# Mutating a nanobody against an HPt domain-containing protein

Target, an HPt domain-containing protein from Piscirickettsiaceae: MIGNRTQEIIDAIGITNFIELYTLFNATWPVEIKKLQHTNERKLALHKLKGNCYSVGLDLIGKHIESVEDILDHGAESTAREHFSLLIKEIELEQDNIKQLIARY

Starting nanobody, numbered sequentially along the chain: QVQLQESGGGLVQPGGSLRLSCAASGRTDGIVGSSWFRQAPGKEREFVATAQWNDGSTFYADSVQGRFTVSRDNAKNTVYLQMNSLKPEDTAVYYCAILQLVSENTISRYWGQGTQVTVSS

This is the structural model for those sequences.
């Protein structure tokens, strides 16, 4: 996707190290998504999810999370919750793209 | 510590099959991924396949897609690489790697000793 940096990261750190980062991302993002259902955990979970996305070069999703954080900071919780399902779909789509990218190495 | 024991390598003719095994023992809780890499003489180690243990997804290098299958036996903490339709280009030392989540944001990586696969007529 335009604006994502996943290939740049793989080229910089190598495929072995990237698979380690991706494995960590894949193990943790569903946990953080589940925490979004709970008001007490929501802001920390978004922050962690954002960092996880940036670590594997999913910068567009990271930017989307930043906008959701802003929505929550202004008290618009129902609007922010509408974005949670969109974030899931975006991550799942990018996992398919990452799978294809890894296969080239 | 996780200990890895690889097996299943050998000499095989082109078109043949081999099944590699990688058995993990010791402190095996928290394994989140397993991978196979290979290194041919004079070349850099290259990615072959990986399995993500949390969701069962698998990834393959283009060069092995459709010929190799990674699988696992949960009860034995063992990972397999089934290699079919082998070619001379597949000749390499094959390494198993295991990724273990040792804290919330930290992964440890363990390598096997390697097993030789030789494909020649």
């Amino acid at each position: 996707m335009i604006g994502n940096r996943t290939q740049e990261i793989i080229d910089a750190i190598g495929i072995t190290n990237f698979i380690e980062l991706y494995t960590l991302f894949n193990a943790t993002w569903p946990v953080e998504i589940k925490k979004l259902q709970h008001t007490n955990e929501r802001k920390l979970a978004l922050h962690k999810l954002k960092g996880n996305c940036y670590s594997v070069g999913l910068d567009l999703i990271g930017k989307h999370i930043e906008s959701v954080e802003d929505i929550l900071d202004h008290g618009a919780e129902s609007t922010a919750r509408e974005h949670f399902s969109l974030l899931i779909k975006e991550i799942e789509l990018e996992q398919d793209n990452i799978k294809q990218l890894i296969a080239r190495y | 510590q996780v200990q890895l024991q690889e097996s299943g390598g050998g000499l095989v003719q082109p078109g043949g099959s081999l099944r590699l095994s990688c058995a993990a023992s010791g402190r095996t809780d928290g394994i989140v991924g397993s991978s196979w890499f290979r290194q041919a003489p004079g070349k850099e180690r290259e990615f072959v396949a990986t399995a993500q243990w949390n969701d069962g997804s698998t990834f393959y290098a283009d060069s092995v897609q459709g010929r190799f299958t990674v699988s696992r036996d949960n009860a034995k903490n063992t990972v397999y690489l089934q290699m079919n339709s082998l070619k001379p280009e597949d000749t390499a030392v094959y390494y198993c790697a295991i990724l273990q989540l040792v804290s919330e944001n930290t992964i440890s990586r363990y390598w096997g000793q390697g097993t030789q696969v030789t494909v020649s007529s």

Every verdict on binding here, like every structure, comes from computation rather than measurement.

## The three CDR loops

Q: The starting nanobody is the first template. Its CDR3 residue L101 only grazes target L24. What does L to A at position 101 do?

A: The mutation is predicted to be harmful and is dropped. A101 has no lasting contact with the target. Leucine may supply a little hydrophobic cover or help shape the loop.

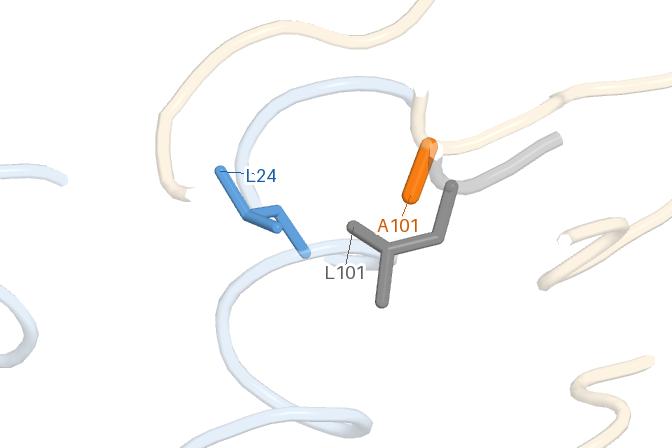
L to A at position 101, with the old side chain gray, the new one orange and target L24 blue. Dashes in these pictures mark polar contacts in a single prediction; a bond that most other predictions lack is treated as absent in the text.

Q: In CDR2, binder D55 hydrogen-bonds to target N26. How does D to G at position 55 fare?

A: It comes out far behind in the prediction, with no reliable placement on the target. Glycine removes the bonding side chain and adds flexibility, either of which could unsettle CDR2.

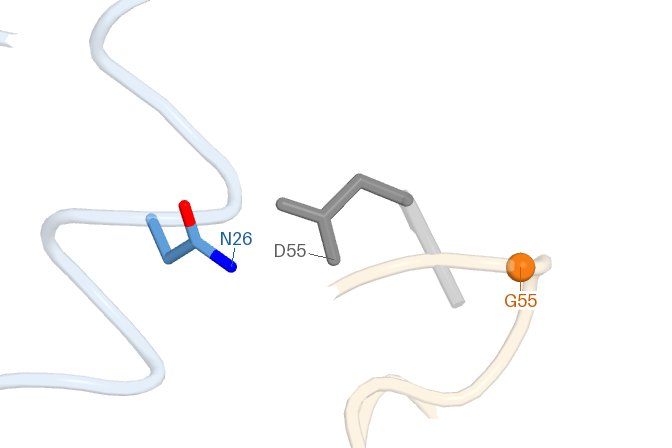
D to G at position 55 with target N26, the mutant overlaid on the template's pose.

Q: Binder G33, in CDR1, lightly brushes target T23. What follows from G to P at position 33?

A: A much weaker binder is expected. The nanobody docks differently, and P33 makes no consistent target contact. Proline's ring may forbid a backbone shape that glycine allows.

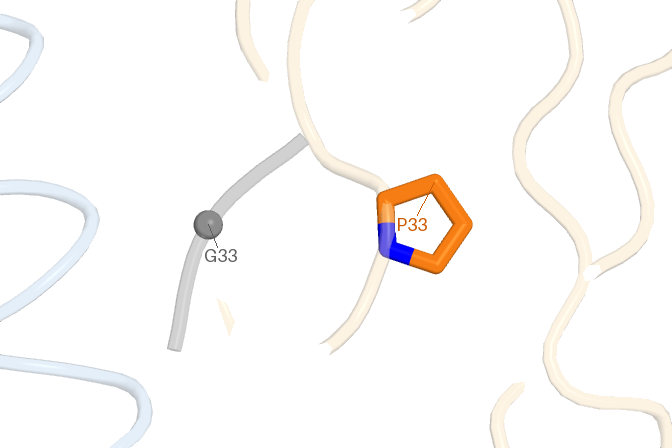
G to P at position 33, with the old binder overlaid on the new pose and no target residue near enough to draw.

Q: Binder S108, in CDR3, has no stable contact with the target. Does S to Y at position 108 matter?

A: It is predicted to be very harmful, leaving the binding arrangement uncertain. The contacts do not explain why.

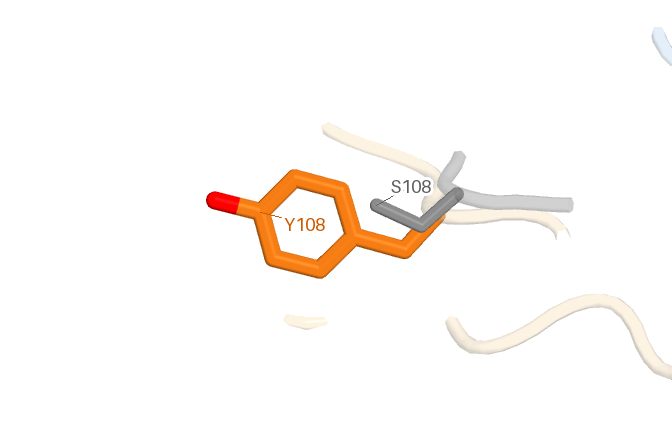
S to Y at position 108, with no target residue near enough to draw.

Q: Binder T50, in CDR2, just reaches target I19. What about T to I at position 50?

A: The prediction puts this mutant far behind and cannot place it reliably. Although isoleucine seems suited to a hydrophobic neighbor, it may need more room or lack a useful hydroxyl.

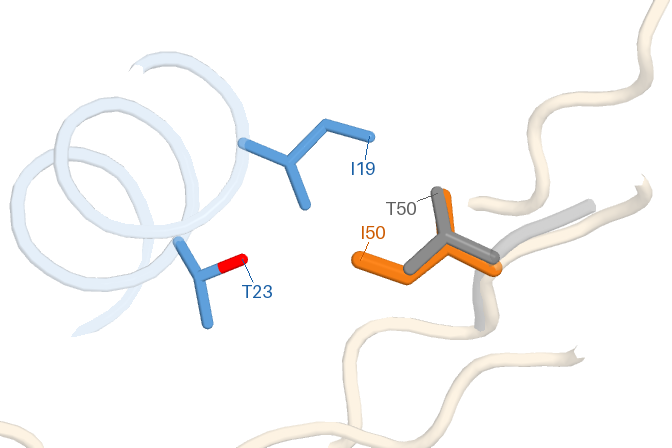
T to I at position 50, with target I19 and T23.

Q: The template still has G33 brushing target T23. How does G to N at position 33 compare?

A: This mutant is expected to bind much more weakly, and no dependable pose emerges. With both proline and asparagine disfavored, the site probably needs glycine's small size or backbone freedom.

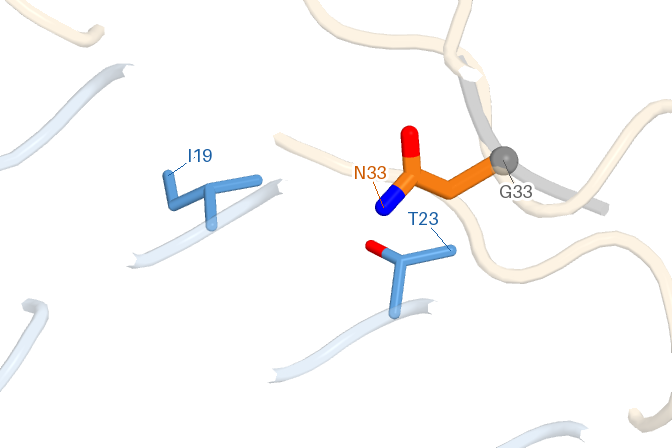
G to N at position 33 with target I19 and T23, the mutant overlaid on the template's pose.

Q: Binder D55 hydrogen-bonds to target N26. What is the effect of D to N at position 55, which keeps the size but removes the charge?

A: The predicted harm is large, and the docking becomes uncertain. An amide replaces one acceptor oxygen with a donor group, which may not suit the bonding around target N26.

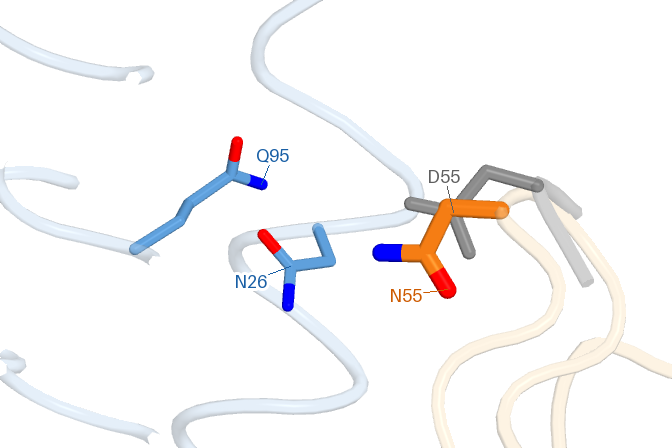
D to N at position 55, with target N26 and Q95.

## The hydrophobic side of CDR3

Q: Binder I107 rests against target E20, T23 and L24. What does I to F at position 107 bring?

A: It comes out behind in the prediction. F107 keeps only target L24, which binder L99 now also touches, and binder Q52 loses its hydrogen bond to target N26. The ring may fit this surface poorly and shift its neighbors.

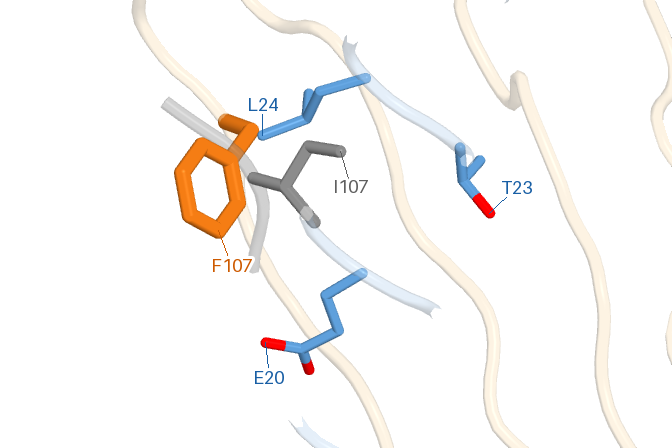
I to F at position 107, with target E20, T23 and L24.

Q: Binder L99 lies against target E20 and T23. How does L to I at position 99 fare?

A: The mutation is predicted to be helpful, and this mutant becomes the template. I99 touches the same residues, while binder I107 loses contact with target T23. The contacts offer no clear explanation, though branching nearer the backbone might steady CDR3.

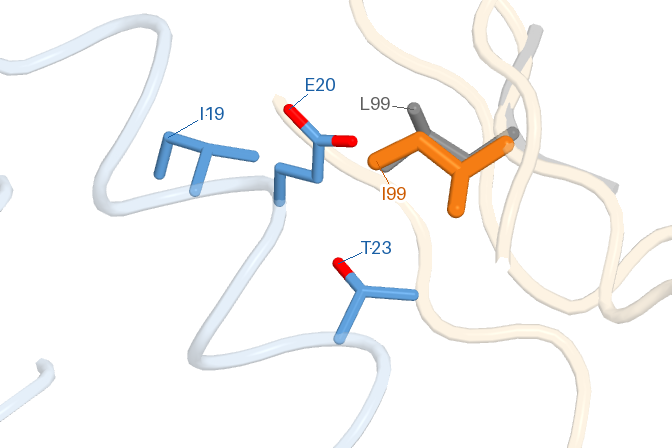
L to I at position 99, with target I19, E20 and T23.

## Around target I19 and N26

Q: In the template, now carrying I99, T50 has a glancing contact with target I19. What does T to S at position 50 do?

A: A weaker binder is expected, although S50 still grazes target I19. Since isoleucine is also disfavored, threonine's combination of a methyl and a hydroxyl may suit the available space.

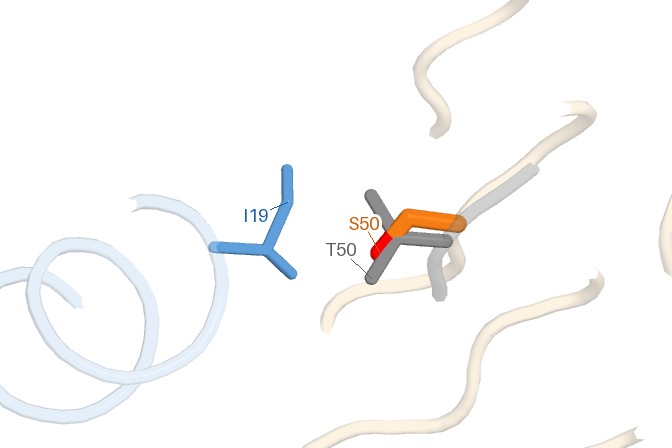
T to S at position 50, with target I19.

Q: Binder N54 hydrogen-bonds to both the backbone and side chain of target N26, and leans on target N26 and A27. What about N to E at position 54?

A: It falls far behind in the prediction, without a trustworthy pose. Glutamate is longer and its charged side chain cannot donate hydrogen bonds, so it probably cannot reproduce this pairing.

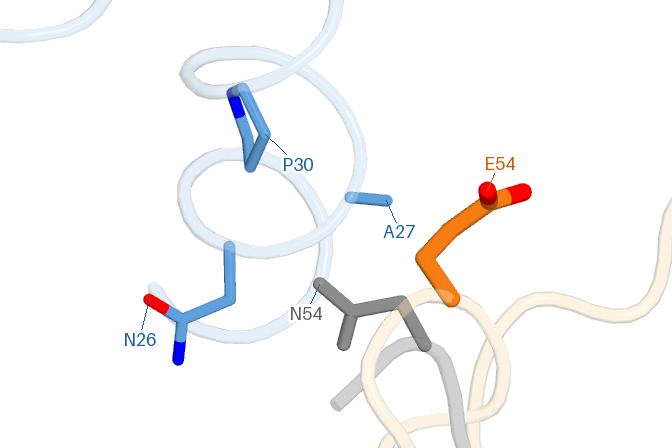
N to E at position 54, with target N26, A27 and P30.

Q: Binder D55 still bonds to target N26. How does D to N at position 55 fare with binder I99 present?

A: Again it is predicted to be very harmful, with no settled placement. The preference for aspartate appears to hold in both templates.

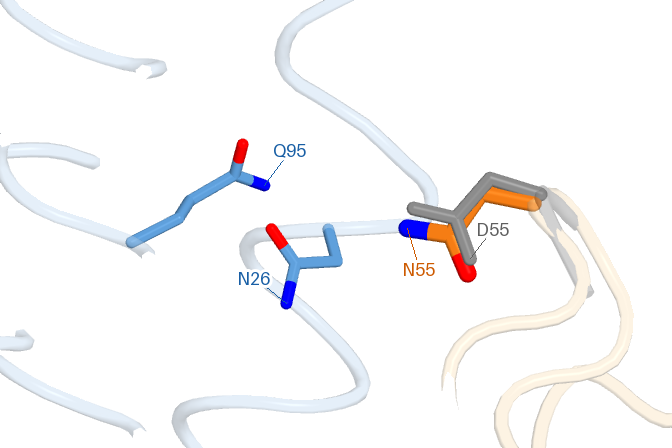
D to N at position 55, shown with target N26 and Q95.

Q: Binder S35, in CDR1, skims target I19. What follows from S to G at position 35?

A: The mutant is expected to be a weaker binder. G35 makes no persistent target contact, and removing the side chain may leave a gap or loosen the backbone.

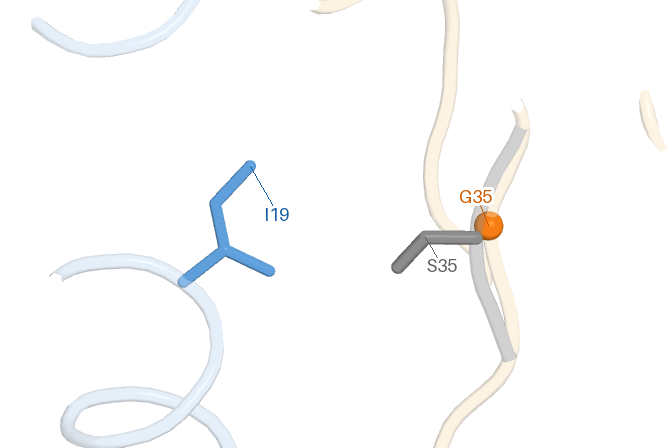
S to G at position 35, with target I19.

Q: D to Y at position 55 puts an aromatic ring where binder D55 bonds to target N26. What is the result?

A: Predicted binding is much weaker, and the pose is unresolved. Glycine, asparagine and tyrosine all fare badly here, suggesting a need for the short carboxylate.

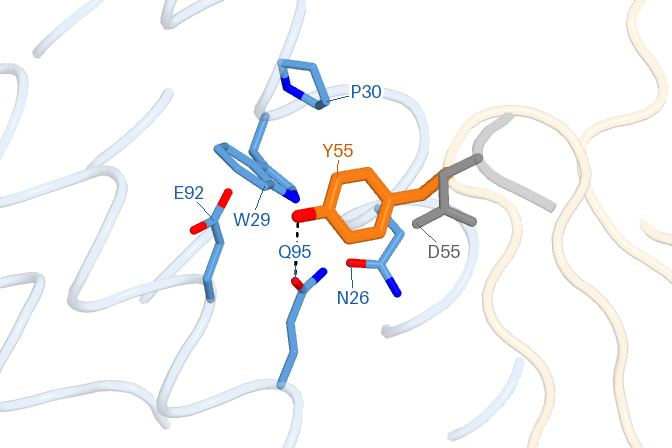
D to Y at position 55, with target N26, W29, P30, E92 and Q95.

## CDR2 and CDR3 against the target's helices

Q: Binder F59 sits against target Y22, K99 and I102. What does F to D at position 59 do?

A: It comes out far behind in the prediction. D59 touches target K99 and I102 and forms a salt bridge with K99, which also gains a backbone hydrogen bond with binder T58. However, binder residues 59 and Q52 lose target Y22, and binder N54 and D55 each lose a hydrogen bond to target N26. The charge pair apparently cannot make up for lost hydrophobic surface and a disturbed CDR2.

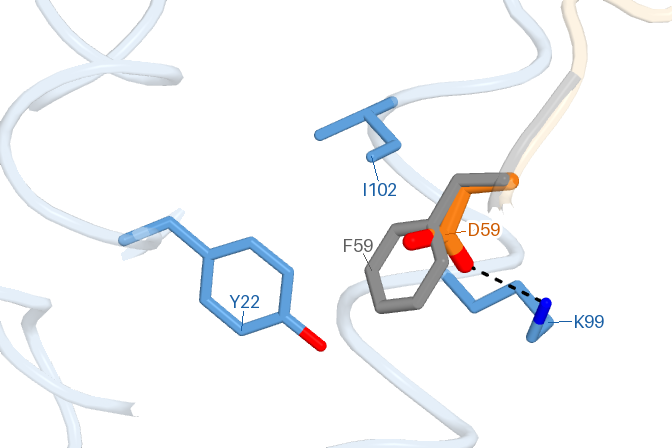
F to D at position 59, with target Y22, K99 and I102.

Q: Binder E104 forms a salt bridge with target K48 but lies near the negative target E32. How does E to Y at position 104 fare?

A: It is predicted to be very harmful. Y104 contacts target T28 and K48 and hydrogen-bonds to target E32, but the salt bridge is gone. Binder Q52 loses target Y22, and binder N54 and D55 each lose a hydrogen bond to target N26. The charge may help hold the whole nanobody in position.

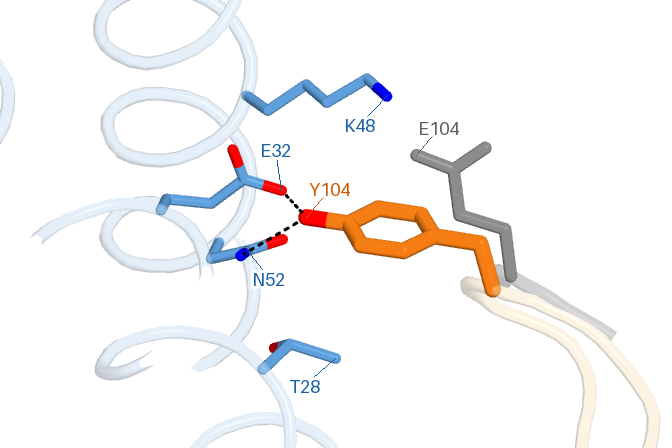
E to Y at position 104, with target T28, E32, K48 and N52.

Q: Binder S57 makes only faint contact with target N26. What about S to I at position 57?

A: A far weaker binder is expected, with no convincing docked arrangement. A branched hydrophobic group could crowd the polar cluster around target N26.

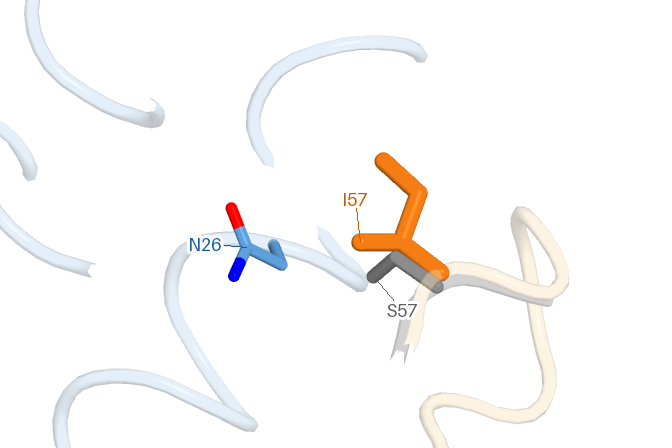
S to I at position 57, with target N26.

Q: Binder Q52 lies along target Y22 and T23 and hydrogen-bonds to target T23 and N26. What does Q to I at position 52 do?

A: The prediction leaves it far behind and finds no secure pose. Isoleucine's side chain can make neither hydrogen bond, which likely accounts for the loss.

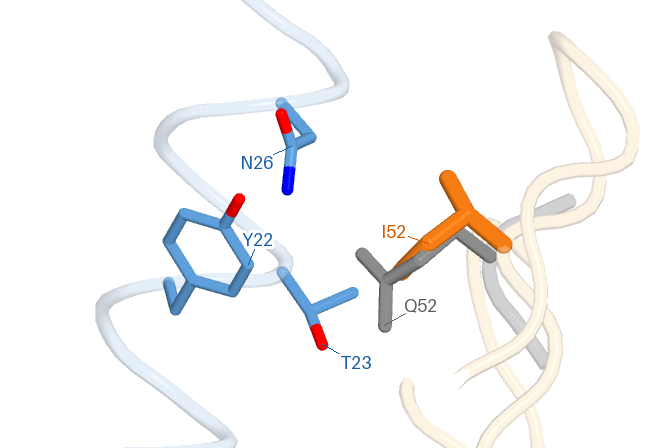
Q to I at position 52, with target Y22, T23 and N26.

Q: The template retains F59 against target Y22, K99 and I102. What follows from F to I at position 59?

A: This mutant comes out ahead in the prediction and becomes the template. I59 keeps target K99 and I102, gives up Y22 and adds A103. Set beside the aspartate result, this suggests that the site favors a hydrophobic side chain but needs no ring.

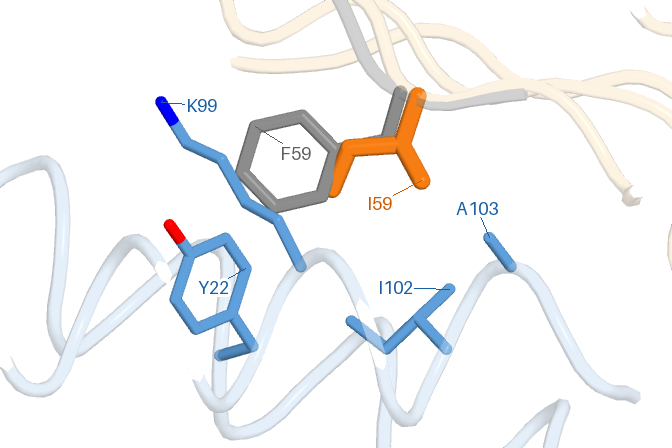
F to I at position 59, with target Y22, K99, I102 and A103.

## The whole interface

The best design carries L to I at position 99 and F to I at position 59, and is expected to be a much stronger binder than the starting nanobody.

Final sequence: QVQLQESGGGLVQPGGSLRLSCAASGRTDGIVGSSWFRQAPGKEREFVATAQWNDGSTIYADSVQGRFTVSRDNAKNTVYLQMNSLKPEDTAVYYCAIIQLVSENTISRYWGQGTQVTVSS

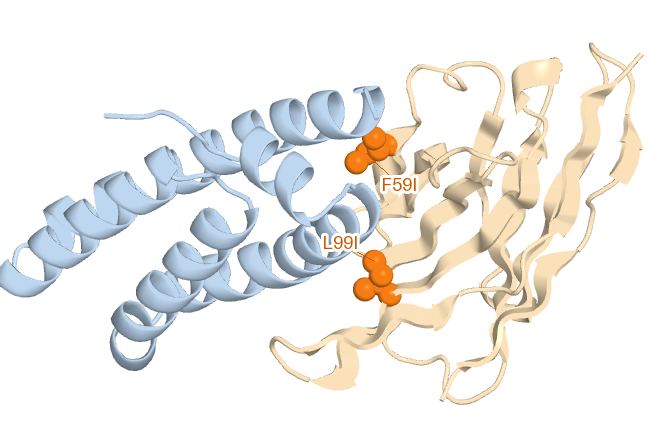
The final complex, with the target pale blue, the binder pale orange and the mutated side chains I59 and I99 as orange spheres.

The predictions favor a precise polar cluster around target N26, made of binder Q52, N54 and D55. Every replacement tried at these positions is predicted to be very harmful, even the conservative one.

For packing, they favor isoleucine at binder position 59 against target K99, I102 and A103, at 99 against target I19, E20 and T23, and at 107 against target E20 and L24. At binder position 104 they prefer glutamate, which pairs with target K35 and K48 in the final model, over tyrosine.

Binder V32 and the framework aromatics F37, F47 and W111 add further modelled packing, and binder R109 forms a salt bridge with target E20, but no mutation tests them.

Finally, the predictions favor keeping binder G33, S35, T50, S57, L101 and S108, despite their faint or absent contacts. They argue against adding bulk at 33, 50, 57 or 108, against trimming 35, 50 or 101, and against new local contacts that come at the expense of the hydrogen bonds to target N26.